# Fitting an antibody to a HicB-like antitoxin

Our target is a protein with a HicB-like antitoxin domain, from a toxin-antitoxin system, and the sequence we have may be just that domain. The site combines an acidic helical face, a set of strands with exposed backbone and small hydrophobic side chains, and the neighbouring loops.

Here is the target: MRKVIQFSIYKGDLYYVAEGINIPVVTQGKTLDELINNLKEALQLFLEDEDLSKYDIQTNPAIIANIELNNLIYA

And here is the starting binder, an antibody Fv: VH: QVQLVQSGAEVKKPGSSVKVSCKASGGSFYKHDVHWVRQAPGQGLEWIGRIVPYSGNTNYNQKFKGRATITADKSTSTAYMELSSLRSEDTAVYYCARLRQIRTEGSHYWGQGTLVTVSS VL: QIQLTQSPSSLSASVGDRVTITCSASSSVILFYWYQQKPGKAPKAWIYYTSNLQSGVPSRFSGSGSGTDYTLTISSLQPEDFATYYCQQIIGFRATFGGGTKVEIK

The two are predicted to dock like this:
Amino acid sequence: MRKVIQFSIYKGDLYYVAEGINIPVVTQGKTLDELINNLKEALQLFLEDEDLSKYDIQTNPAIIANIELNNLIYA
Amino acid sequence: QVQLVQSGAEVKKPGSSVKVSCKASGGSFYKHDVHWVRQAPGQGLEWIGRIVPYSGNTNYNQKFKGRATITADKSTSTAYMELSSLRSEDTAVYYCARLRQIRTEGSHYWGQGTLVTVSS
Amino acid sequence: QIQLTQSPSSLSASVGDRVTITCSASSSVILFYWYQQKPGKAPKAWIYYTSNLQSGVPSRFSGSGSGTDYTLTISSLQPEDFATYYCQQIIGFRATFGGGTKVEIK
């Protein structure tokens, strides 16, 4: 199996949340669109700062998000 | 390690503007967002905004939107915060800082602070 | 924008006392931090991700909480602990700080 970047996405109180499963990145957004934009930026900042081999992640990794569907408010 | 060195203290008149600089050394400046935080005398910490030097993306505390402008110069590894229409209430120490969005121990560093005094 | 309400705003305590500082958020947060600040100095990172001590922070400090309610505790106050403590959260690159708690010698 490829070692890819993994996120868990769910709705909190007022904010959608993205938490890294195998990296320490966390971000939030008021809408799912804001969350995805914030996630992209937070991940970019992390990748510029960190060596992915420390996390057992392959080069040019795919990103997989596990989305908790609650109330089916988003895509 | 990255160090953040800020410009010196300033004395300003009401209605004028101030531009504080924050120069990074010892690392890659464009790879880190830069946050600006102020602290009025005897008061708490107040977030102003941040910039990502790589993209130029900014976010502002709504309180300062329209008066604060945050910029970065990648070639000199320097971020700037300009505050216009100064009032006596803007008298504060202004800090630049790295505030990480990670759940592990990250490198947190703050500039030494820049005292801006607004007096008539 | 998320507001952090810190309590108390100040306290007086003796060396050896147990001190508890609280911080309440206007909505649930995840990335939650504590800073220590001494007069004339920039804030120092003290506790990261709710309960983890920054390197060099004495074990008499602890942090706890989740959702909207967070606590910093000093189990046995020492002379070097007299400072102002701030809570901080960050969501979507937007940070907010609590109003601070000044811990003074009695």

We number residues sequentially along each chain. Antibody residues are marked heavy or light, and all others belong to the target. Every structure and every effect on binding here is predicted by computation, not measured.

At the start, heavy R50 forms a salt bridge with target E41, while heavy R98 and heavy R100 pair with D49. The heavy CDR3 loop runs along the target backbone at P24 and V26. The light chain covers D13 through Y15 and the strand surface around Q28. We compare each candidate with the running best, which for now is this starting design.

## Heavy H32Q/light S28R

We begin with heavy H32Q/light S28R, and predicted affinity stays about level. The glutamine hydrogen-bonds to target D49, where histidine simply rested against it. The arginine still touches D13, but a backbone hydrogen bond replaces the one serine made. Elsewhere, heavy I102 picks up V25 and heavy R100 loses its salt bridge to E50. Gains and losses may cancel, and we keep neither substitution.

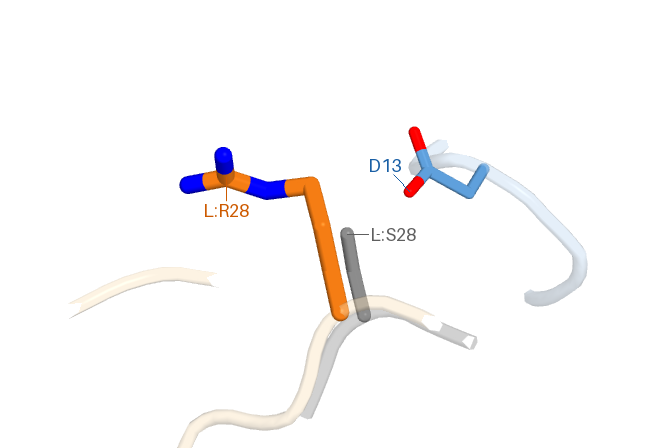
Light S28R beside target D13, with the old side chain in gray, the new one in orange and the target in blue. These views use one predicted model apiece and draw its polar contacts as dashes; some don't hold up in repeat predictions, and the text doesn't count them.

## Light S28T

With light S28T, the predicted effect is neutral. Threonine preserves serine's hydroxyl, its hydrogen bond and its contact with target D13, and a backbone hydrogen bond to that residue appears as well. The extra bond brings no evident advantage, so the starting design stands.

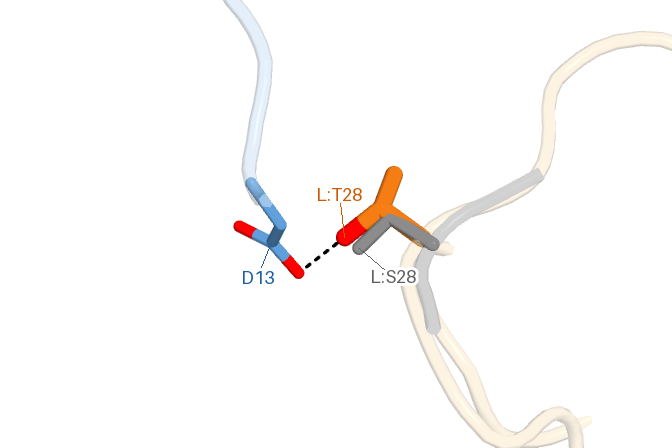
Light S28T next to target D13.

## Light L31F

Light L31F underperforms in silico by a wide margin. Leucine lies against target V26 on the strand surface, whereas the phenylalanine candidate cannot be placed on the target with confidence. We therefore have no new contacts to interpret. A rigid ring may be too bulky for this spot, but that is an inference. Leucine stays.

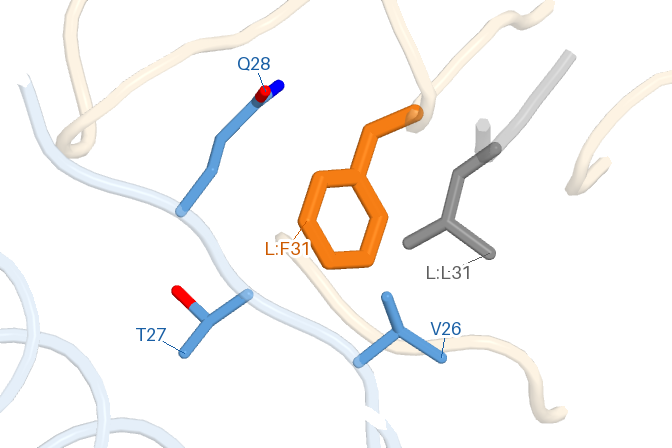
Light L31F with target V26, T27 and Q28.

## Heavy D33G

Heavy D33G leaves predicted affinity about where it is. The aspartate, in heavy CDR1, only grazes target L45, and glycine makes no lasting contact. You might expect that removing a negative charge near an acidic helix would pay, yet we see no such benefit, and the running best is unchanged.

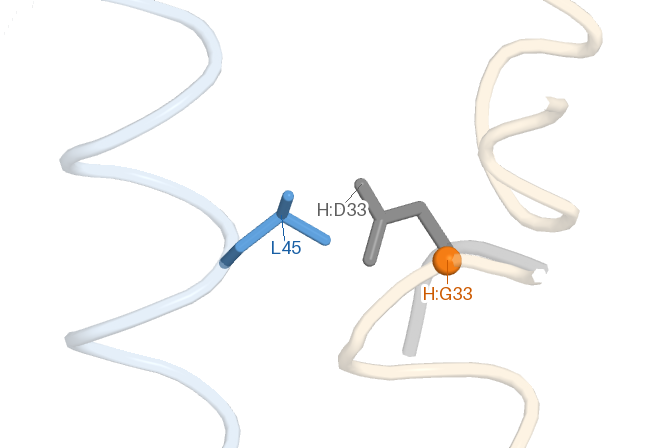
Heavy D33G near target L45.

## Light F93I

Light F93I is expected to make little difference. In light CDR3, phenylalanine spreads across the target helix at N38, E41, A42 and L45. Isoleucine merely brushes N38 and E41, while heavy Q101 gains a hydrogen bond to T27. The contacts do not really explain why so much packing is dispensable. We stay with phenylalanine.

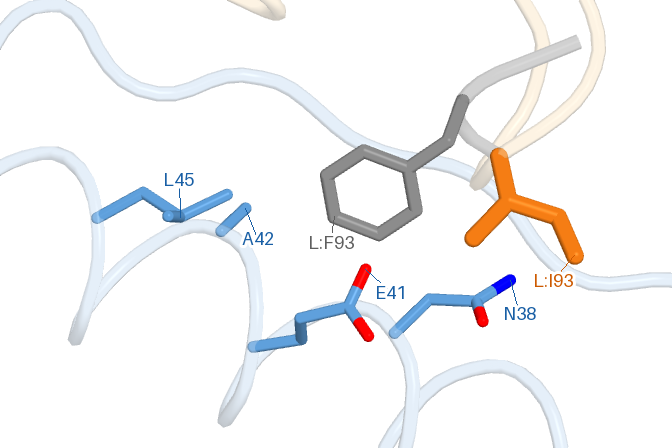
Light F93I facing target N38, E41, A42 and L45.

## Light I30V

Now take light I30V: predicted affinity rises. Isoleucine, in light CDR1, sits against target V17, V26 and Q28. Valine touches the same residues and adds a backbone hydrogen bond to Q28. It is still branched and hydrophobic but one carbon smaller, which plausibly lets the loop settle closer to the strands. This candidate becomes the running best.

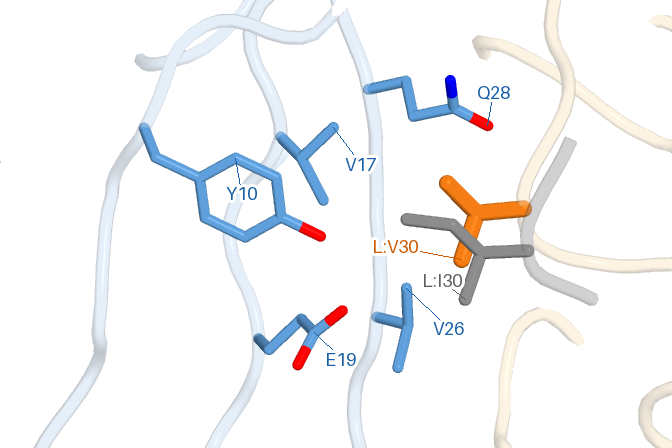
Light I30V among target Y10, V17, E19, V26 and Q28.

## Light S27Y

On that background, light S27Y performs about equally in silico. Serine and tyrosine both lean on target L14, so the large ring finds no new partner in this loop. Across the interface, heavy R100 loses its salt bridge to E50. We keep the serine.

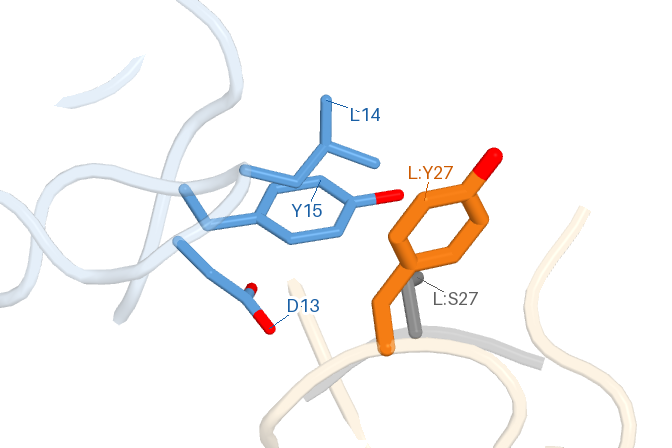
Light S27Y alongside target D13, L14 and Y15.

## Heavy R50Q/light G92D

For heavy R50Q/light G92D, the predicted effect is negative. Glutamine gives up arginine's salt bridge to target E41 and has no stable partner, although heavy S55 and heavy N57 now hydrogen-bond to that glutamate. In the light chain, glycine only skims Q28 and N38. Aspartate hydrogen-bonds to N38 but brings its negative charge close to target E34.

Lost attraction and added repulsion are both reasonable explanations, and this pair cannot tell us which matters. Neither substitution goes forward.

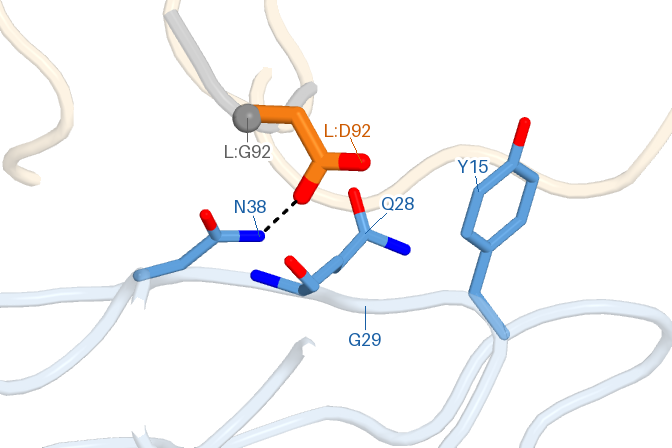
Light G92D with target Y15, Q28, G29 and N38.

## Light G92M

At the same light position, light G92M has no appreciable predicted effect. Methionine reaches far beyond glycine, touching target Y15, Q28, G29 and K30, with a backbone hydrogen bond to Q28. Heavy Q101 also gains a hydrogen bond to the V26 backbone. However, light I2 loses Y15 and light V30 loses its packing against Q28, so methionine may largely be displacing its neighbours. Glycine remains.

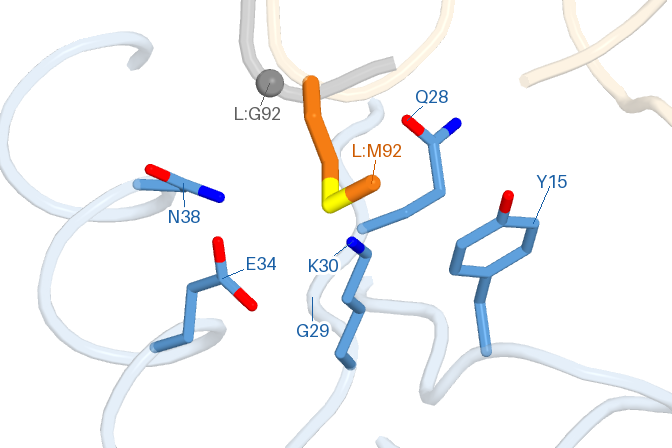
Light G92M with target Y15, Q28, G29, K30, E34 and N38.

## Heavy R103M

Heavy R103M is expected to hurt. This arginine, in heavy CDR3, hydrogen-bonds to the target backbone at G20 and I23. Methionine retains the main-chain pairing with P24 and the packing against P24 and V26, but its side chain cannot donate hydrogen bonds, and those to G20 and I23 disappear. So does the salt bridge from heavy R100 to E50. Arginine's charged, polar tip seems to matter, and we retain it.

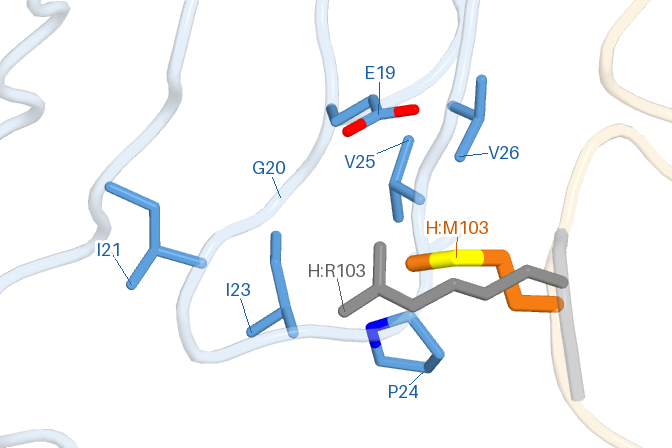
Heavy R103M against target E19, G20, I21, I23, P24, V25 and V26.

## Heavy K31Y

Predicted affinity holds steady with heavy K31Y. Lysine lies along target E48 and hydrogen-bonds to its backbone, while tyrosine hardly reaches that residue. Heavy R100 gains some packing against D49. The lysine's contacts appear to be modest or easily offset, and the running best stays as it is.

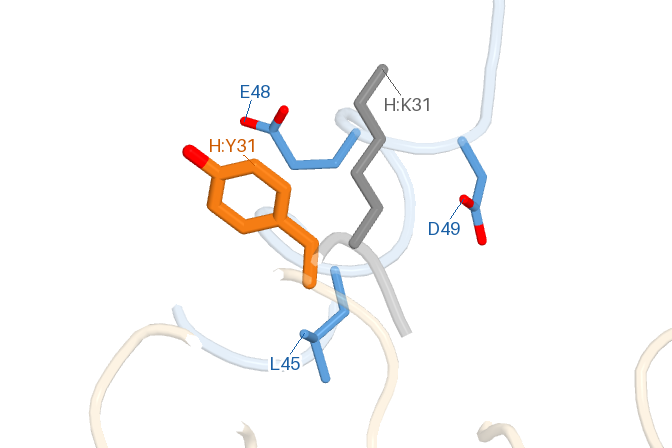
Heavy K31Y near target L45, E48 and D49.

## Heavy V52N

Heavy V52N outperforms the running best in silico. Valine, in heavy CDR2, rests against target E41 and L45. Asparagine keeps that packing and adds a hydrogen bond to E41, and heavy N57 now touches and hydrogen-bonds to the same glutamate. The likely lesson is that a carboxylate at an interface is better served by amide donors than by a purely nonpolar neighbour. We carry heavy V52N forward with light I30V.

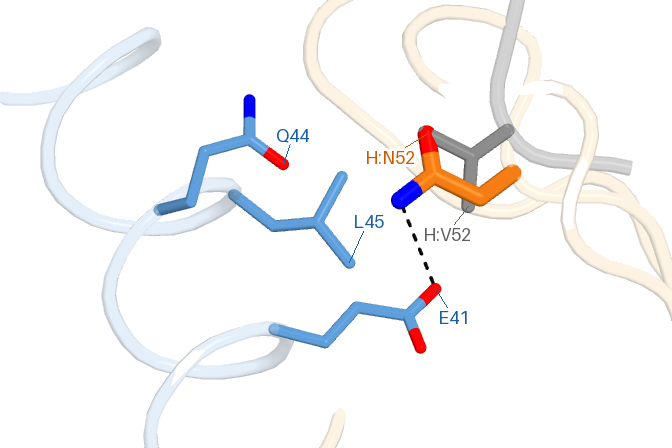
Heavy V52N facing target E41, Q44 and L45.

## Heavy R103Y

With heavy R103Y, predicted affinity falls. Tyrosine reproduces arginine's hydrogen bonds to the target backbone at G20 and I23, its main-chain pairing with P24, and its packing against P24 and V26. Heavy Y54 even gains contact with E48.

The contacts therefore do not explain the drop. Tyrosine and methionine both lack the guanidinium group, so its positive charge or its bonding geometry may be what counts. Arginine stays.

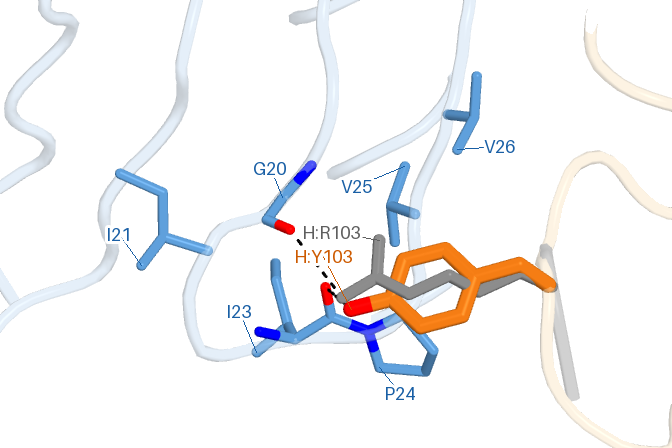
Heavy R103Y against target G20, I21, I23, P24, V25 and V26.

## Heavy S28K/I102M

Heavy S28K/I102M comes out about even in silico. Neither serine nor lysine at heavy position 28 engages the target consistently. At heavy position 102, isoleucine touches P24 and V25, while methionine touches P24 and F46, exchanging one hydrophobic partner for another. Heavy H32 also slips away from D49. We adopt neither substitution.

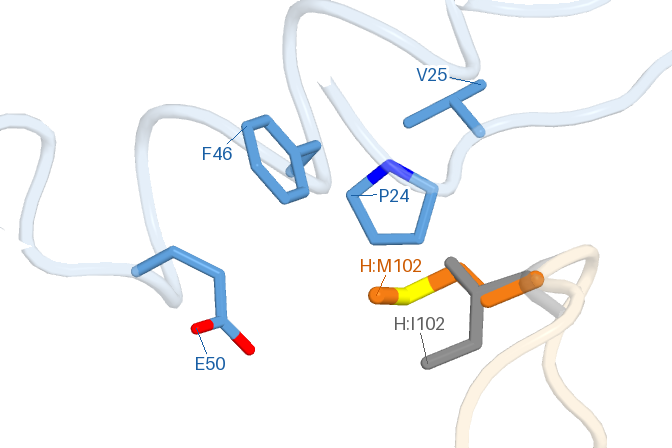
Heavy I102M with target P24, V25, F46 and E50.

## Light S28L/I91S

Light S28L/I91S is expected to help. Leucine gives up serine's side-chain hydrogen bond and packing with target D13, keeps the backbone bond to it, and adds a backbone bond to Q28. At light position 91, serine still touches Q28 but lets go of Y15. Light S27 shifts from L14 to Y15 and hydrogen-bonds to D13, and heavy Y54 gains contact with E48.

This looks like a resettling of the light loops, perhaps allowed by the smaller serine, but we cannot credit either substitution alone. Both enter the running best.

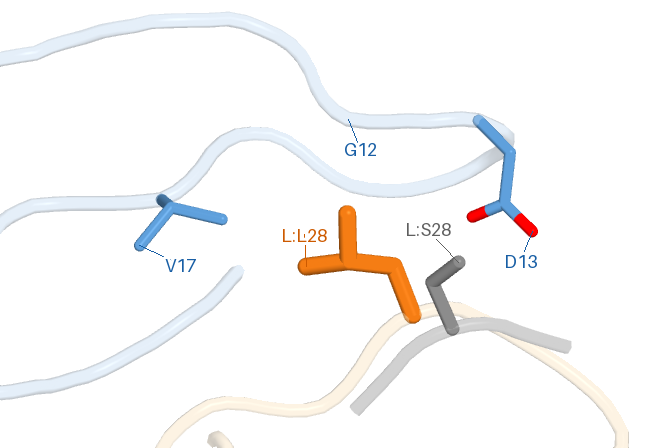
Light S28L near target G12, D13 and V17.

## Heavy K31N

For heavy K31N, the predicted effect is negligible. Asparagine keeps lysine's contact with target E48 and also touches and hydrogen-bonds to D49, while heavy Y54 loses its contact with E48. The exchange appears roughly balanced, and lysine remains.

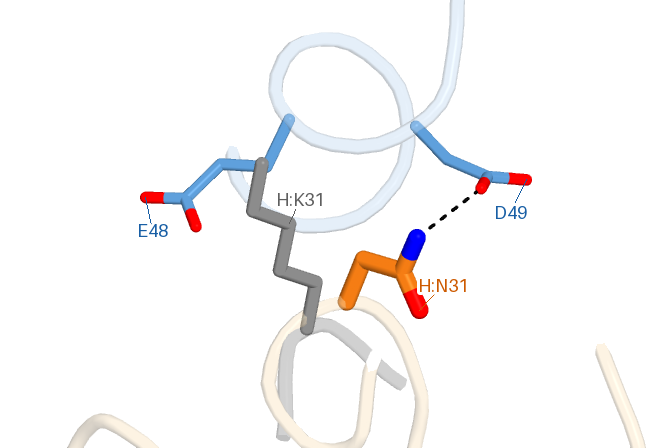
Heavy K31N beside target E48 and D49.

## Heavy V52N with light S28L/I30V/I91S

The best design overall combines heavy V52N with light S28L/I30V/I91S. It far outperforms the starting design in silico, and its interface is predicted with confidence.

Here is its sequence: VH: QVQLVQSGAEVKKPGSSVKVSCKASGGSFYKHDVHWVRQAPGQGLEWIGRINPYSGNTNYNQKFKGRATITADKSTSTAYMELSSLRSEDTAVYYCARLRQIRTEGSHYWGQGTLVTVSS VL: QIQLTQSPSSLSASVGDRVTITCSASSLVVLFYWYQQKPGKAPKAWIYYTSNLQSGVPSRFSGSGSGTDYTLTISSLQPEDFATYYCQQISGFRATFGGGTKVEIK

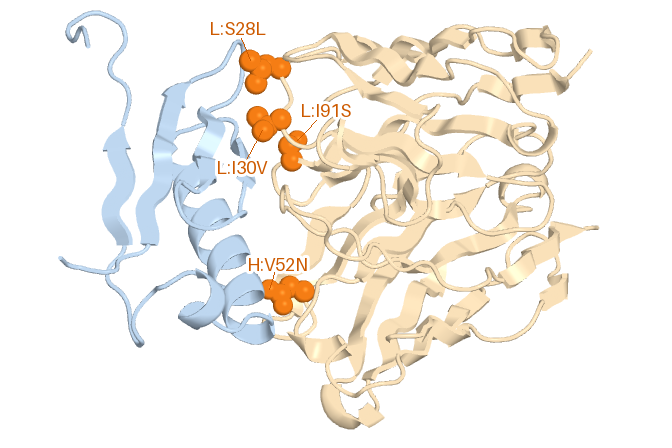
The whole final complex, with the target in pale blue, the binder in pale orange and the side chains that differ from the start as orange spheres.

## What this target wants from a binder

Along the acidic helical face, the predictions favor positive charges and hydrogen-bond donors. Heavy R50, heavy N52 and heavy N57 gather around target E41, and heavy R100 pairs with D49 and E50. Heavy CDR3 pairs with the target backbone through heavy Q101 and heavy R103, and at the latter position arginine is preferred over both methionine and tyrosine.

Over the strands, the predictions favor modest aliphatic side chains: valine at light 30 and leucine at light 31, both against target V26. They also favor leucine at light 28 together with serine at light 91. Heavy 31, heavy 102 and light 93 touch the target but tolerate the replacements we have seen.

They argue against phenylalanine at light 31, and against removing heavy R50 while placing an acid at light 92. Extra contacts alone often leave predicted affinity unchanged, so for any substitution we should ask both whether its chemistry suits the target and what its neighbours gain or lose.